Side-chain swaps in a minibinder for an amidase domain-containing protein

The target is an N-acetylmuramoyl-L-alanine amidase domain-containing protein.

Target sequence: MPPGDLRAISLHWTAYDYERFFPAYHFCLTGARDVIVHHTHDLRENMRDVRIDAGAPYAAHTRGRNSWSIGISIAAMQDATPADFGAYPITQAQREAMCVVAAALARFYRIVPEAVRTHAEAALDDGYFGAGSDDLRWDIARFAPSPEPLVPAEAIACGAWFRERVRALLG

Starting binder sequence: MSKKDLKAFKRNLLIHLLIAKMADSKKFTIRLNQGERERGVSKELVEKIIKKYFSDFKVTQEDDGTFNIEIFKDN

All structures and binding effects here are model predictions rather than measurements, so experiments might show something different.

The first variant swaps binder Lys4 to Leu and Arg31 to Glu. Under these swaps, predicted binding to the target is far worse. Position 4, in the first helix, only grazes target Arg44 with either side chain. Arg31, in the first strand, forms backbone hydrogen bonds with target Val37 and His39. Glu31 adds a hydrogen bond to target His38 but loses the one to His39. Weaker strand pairing may be responsible, though the two swaps cannot be judged separately.

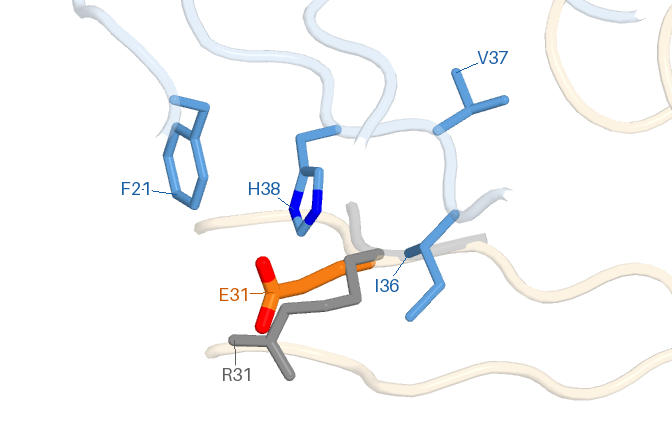
Arg31 to Glu, with the old side chain in gray, the new one in orange, and target Phe21, Ile36, Val37 and His38 in blue. In every panel, a dashed line is a polar contact in that particular model; a bond that most other predictions lack is treated as absent in the text.

Again from the starting design, binder Arg31 is swapped to Thr. Calculations indicate that this disfavors complex formation. Threonine generally suits strands, and it still rests against target His38 and pairs with Val37. However, the backbone bond to target His39 is again missing, which suggests that this link matters. The starting design stays.

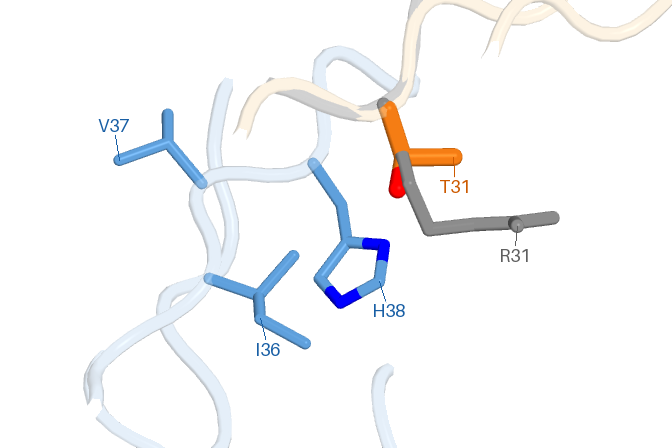
Arg31 to Thr, beside target Ile36, Val37 and His38.

For the Ala8 to Asn variant, binding to the target is predicted to improve. Ala8, in the binder's first helix, lies against target Arg44. Asparagine keeps that contact and adds a hydrogen bond to target Asp42. An amide plausibly suits this charged patch better than a methyl group, which cannot hydrogen-bond. This becomes the best design so far, and Asn8 is carried forward.

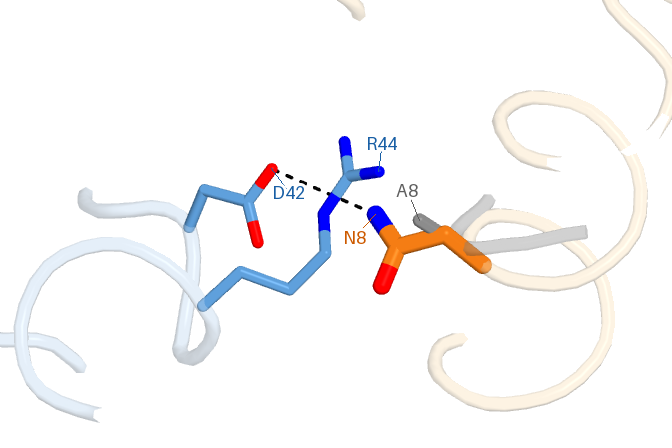
Ala8 to Asn, with target Asp42 and Arg44.

In this binder, swapping Leu14 to Lys does not appreciably alter modelled binding. Leu14, in the first helix, leans on target Phe108, whereas lysine finds no lasting partner. The leucine contact seems dispensable, perhaps because other binder residues also cover that ring. The swap is not kept.

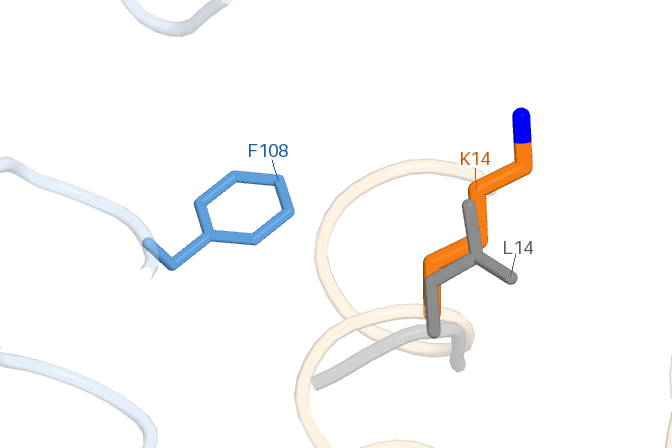
Leu14 to Lys, with target Phe108.

For predicted binding to the target, binder Asp5 to Ser is roughly neutral. Asp5, early in the first helix, forms a salt bridge with target Arg44, and serine makes no steady contact. Surface salt bridges often contribute little because water solvates the separated charges well, which may be the case here. Asp5 stays.

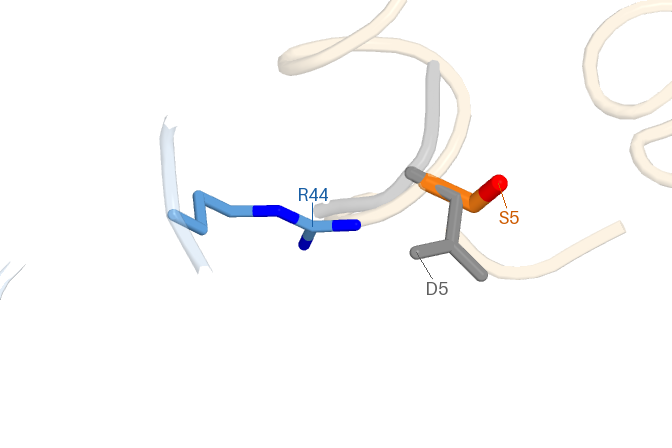
Asp5 to Ser, with target Arg44.

Computed for binder Leu18 to Val, binding is essentially unaltered. From the first helix, leucine reaches target Ala104, Arg107 and Phe108, while the shorter valine reaches only Phe108. Elsewhere, binder Asn33 gains a backbone hydrogen bond with target His39. A smaller hydrophobic residue may suffice, or the new bond may offset the lost packing. Leu18 is retained.

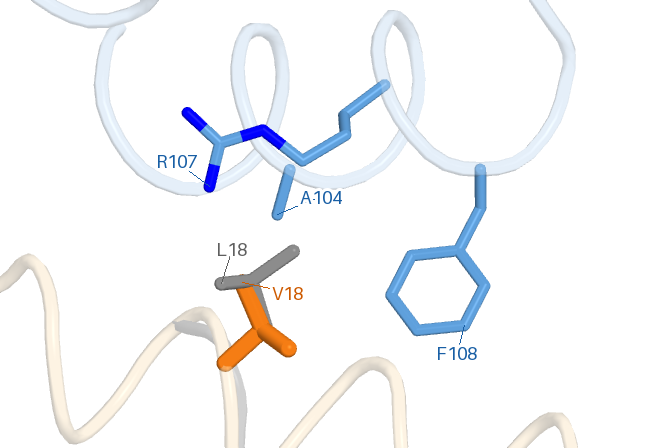
Leu18 to Val, beside target Ala104, Arg107 and Phe108.

The next variant swaps Asn8 to Thr and His16 to Lys, both in the binder's first helix. Under this pair, predicted binding is much worse. Thr8 hydrogen-bonds to target Arg44 instead of Asp42. Lys16 keeps a hydrogen bond to target His39 and lies against it, but gives up histidine's contact with target Phe27. Losing the Asp42 bond could hurt, as could replacing a ring with a flexible charged chain, but neither effect is isolated. Both swaps are dropped.

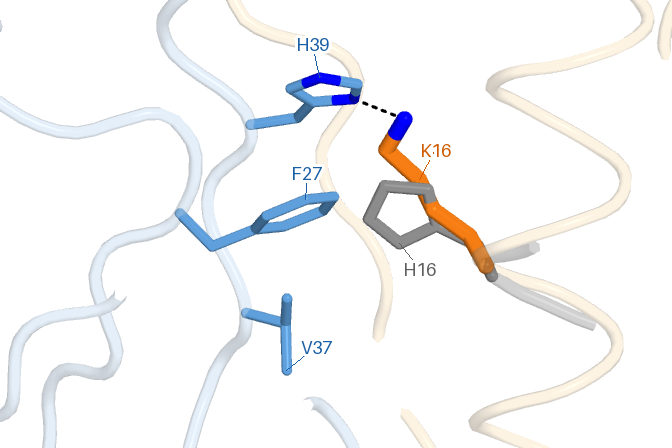
His16 to Lys, with target Phe27, Val37 and His39.

Calculations indicate that binder Ile19 to Val is about neutral toward complex formation. Ile19, in the first helix, sits on a hydrophobic patch formed by target Val100, Val101 and Ala104. Valine loses Ala104 but still meets both valines, and binder Asn33 again gains a backbone bond with target His39. Enough nonpolar contact apparently survives. The best design so far keeps Ile19.

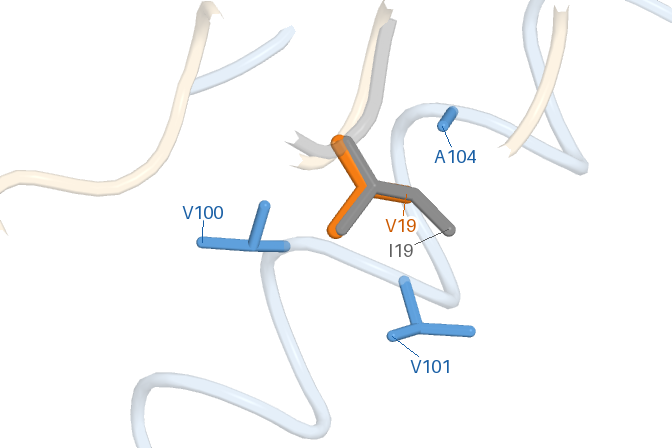
Ile19 to Val, with target Val100, Val101 and Ala104.

For the Thr29 to Leu variant, binding is expected to remain about the same. Both residues, in the binder's first strand, rest on target Ile36. Leu29 adds a backbone hydrogen bond with target Val37, while binder Leu18 loses touch with target Arg107. The gain and loss may cancel, and the swap is not adopted.

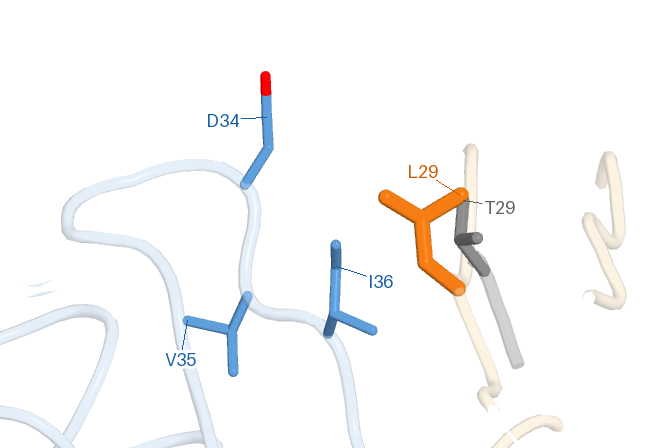
Thr29 to Leu, beside target Asp34, Val35 and Ile36.

In this binder, swapping Arg31 to Gly boosts predicted binding. In the design carrying Asn8, Arg31 lies against target Ile36 and His38 without the backbone bonds it made at the start. Glycine gives up that packing and restores the bonds to target Val37 and His39, although binder His16 loses its hydrogen bond to His39. Glycine is usually a poor strand residue, but here the lack of a side chain may let the backbones meet more easily. Gly31 joins Asn8 in the best design so far.

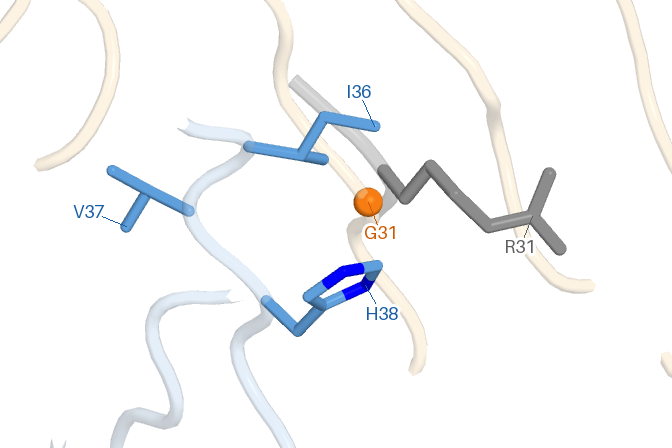
Arg31 to Gly, with target Ile36, Val37 and His38.

For modelled binding to the target, binder Gly31 to Lys is detrimental. Lysine rests on target His38, but the backbone bonds to Val37 and His39 disappear. Hydrogen bonds from binder Asn8 to target Asp42 and from binder His16 to target His39 return, apparently without making up the loss. This supports the idea that backbone pairing matters more than side-chain packing at position 31. Glycine stays.

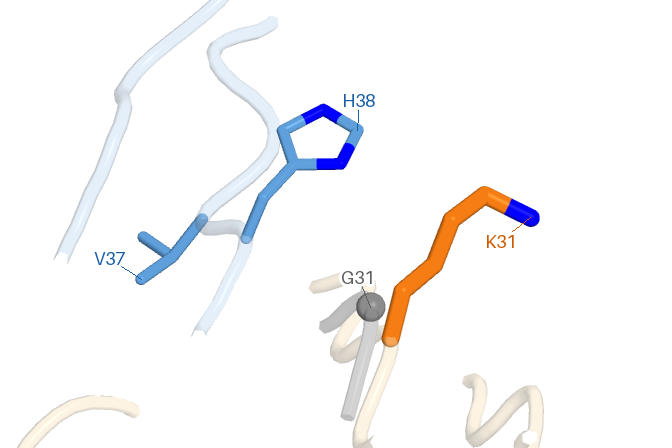
Gly31 to Lys, with target Val37 and His38.

Computed for binder Asn33 to Met, binding is far weaker. Asn33, in the loop after the first strand, only brushes target His39, and methionine only brushes target Thr40. These faint contacts do not explain so large an effect. Asparagine may support a loop shape that methionine does not, and it is retained.

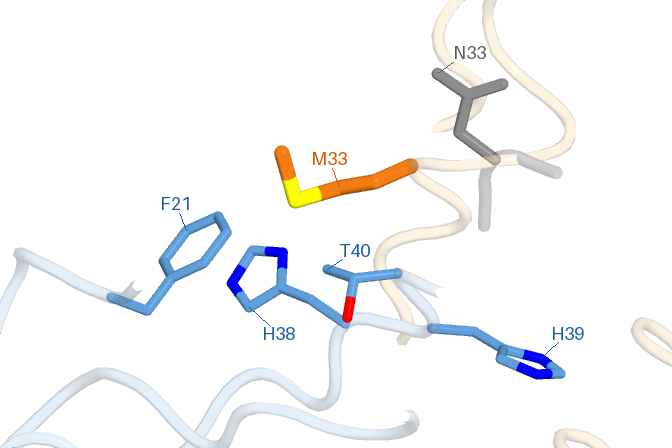
Asn33 to Met, with target Phe21, His38, His39 and Thr40.

Under the binder swap Leu18 to Asn, predicted binding is much worse. Leucine sits against target Ala104 in the best design so far, whereas asparagine hardly reaches Ala104 or Phe108. Binder Met22 gains contact with target Val100, but binder Asp5, Arg11 and Ile15 lose their contacts with target Arg44, Phe108 and Leu105, respectively. Since valine was tolerated earlier, the likely problem is a polar amide facing a nonpolar surface and unsettling the helix. The swap is discarded.

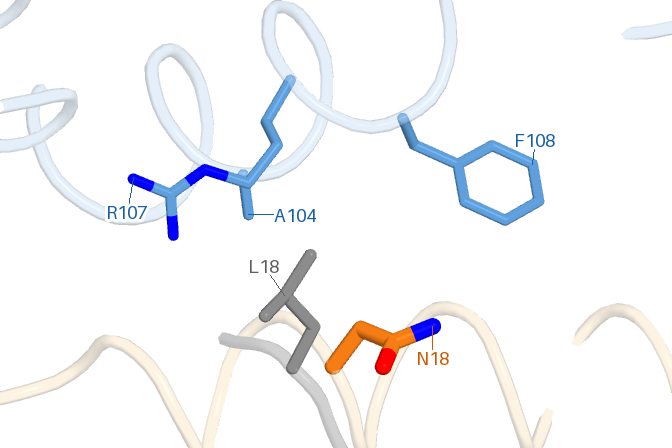
Leu18 to Asn, beside target Ala104, Arg107 and Phe108.

Another variant swaps binder Asn12 to Thr and Asn33 to Ser. Calculations indicate that this pair strongly disfavors complex formation. Position 12, in the first helix, still lies against target His39, and loop position 33 still just grazes it. Elsewhere, binder Arg11 loses a hydrogen bond to target Tyr109. The contacts explain little of the drop, and neither swap can be blamed alone. Both asparagines stay.

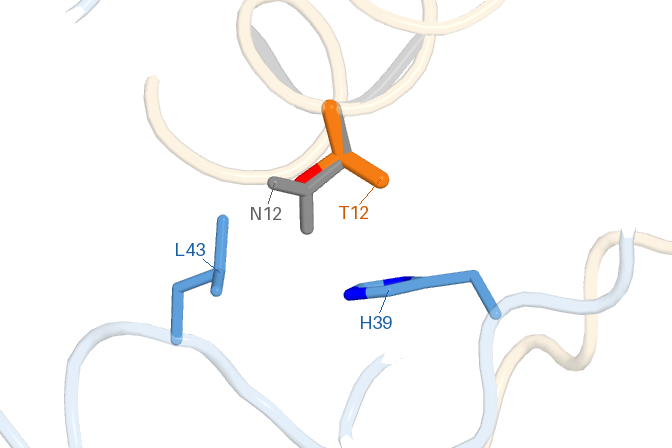
Asn12 to Thr, with target His39 and Leu43.

For the Ala23 to Ser variant, binding is predicted to deteriorate sharply. Either residue, late in the binder's first helix, makes only glancing contact with target Val100. Binder Leu32 loses its contact with target His39, while binder Asn8 and His16 regain hydrogen bonds to target Asp42 and His39, respectively. A hydroxyl may be unwelcome beside valine, but the contacts do not account for the size of the loss. Ala23 is kept.

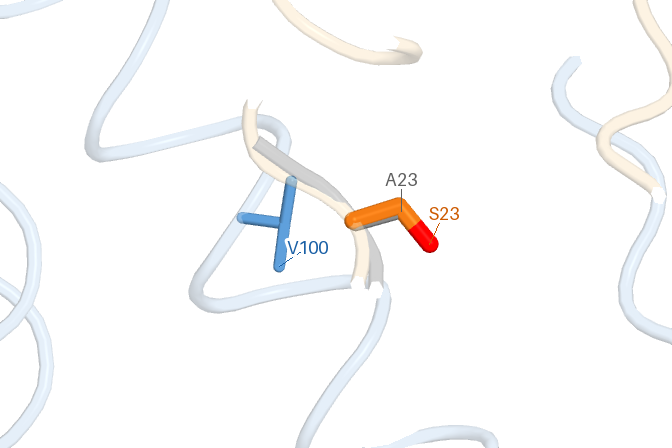
Ala23 to Ser, with target Val100.

In this binder, swapping Lys7 to Glu together with Ser25 to Lys boosts predicted binding. Lys7, in the first helix, has no stable partner, whereas Glu7 forms a salt bridge with target Arg44. Loop position 25 makes no lasting contact before or after. The surroundings also shift: binder Asp5 and Asn8 let go of Arg44, and binder Lys4 gains a backbone hydrogen bond to it. Binder Asn8 and Phe9 settle against target Asp42 and His39, respectively, and binder Arg11 loses its bond to target Tyr109. The new salt bridge is a plausible cause, but neither swap is tested alone. Both are kept.

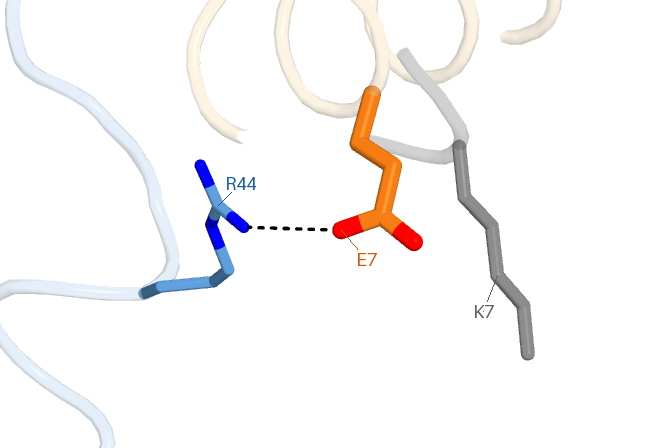
Lys7 to Glu, with target Arg44.

The best design overall carries Lys7 to Glu, Ala8 to Asn, Ser25 to Lys and Arg31 to Gly. It is predicted to bind far better than the starting design, and its interface is modelled with confidence.

Final binder sequence: MSKKDLENFKRNLLIHLLIAKMADKKKFTIGLNQGERERGVSKELVEKIIKKYFSDFKVTQEDDGTFNIEIFKDN

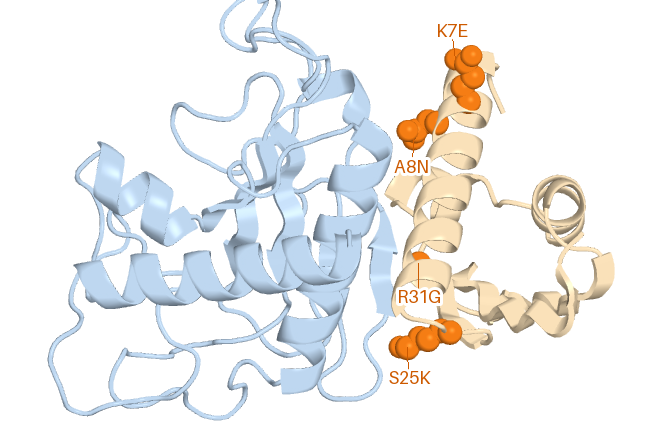
The whole final complex, with the target in pale blue, the binder in pale orange and the side chains that differ from the start as orange spheres.

The predictions favor a binder that pairs its backbone with the target strand at Val37 and His39. Glycine does best among the residues tried at binder position 31, while threonine and lysine there lose part or all of that pairing. Asn33, whose backbone also bonds to target His39 in the final model, is best preserved.

They also favor a nonpolar helix face, made of binder Ile15, Leu18, Ile19, Met22 and Ala23, against the target helix from Val100 to Phe108. Valine is tolerated at position 18 or 19, but polar asparagine at 18 and serine at 23 are to be avoided. Binder Asn12 and His16, both touching target His39, are safest left alone, although that evidence comes only from paired swaps.

At the target's Asp42 and Arg44, the predictions favor polar partners: asparagine at binder position 8 and, at least alongside Lys25, glutamate at position 7. The swaps tried at positions 5, 14 and 29 matter little, so a contact seen in a model is not necessarily one that predicted binding depends on.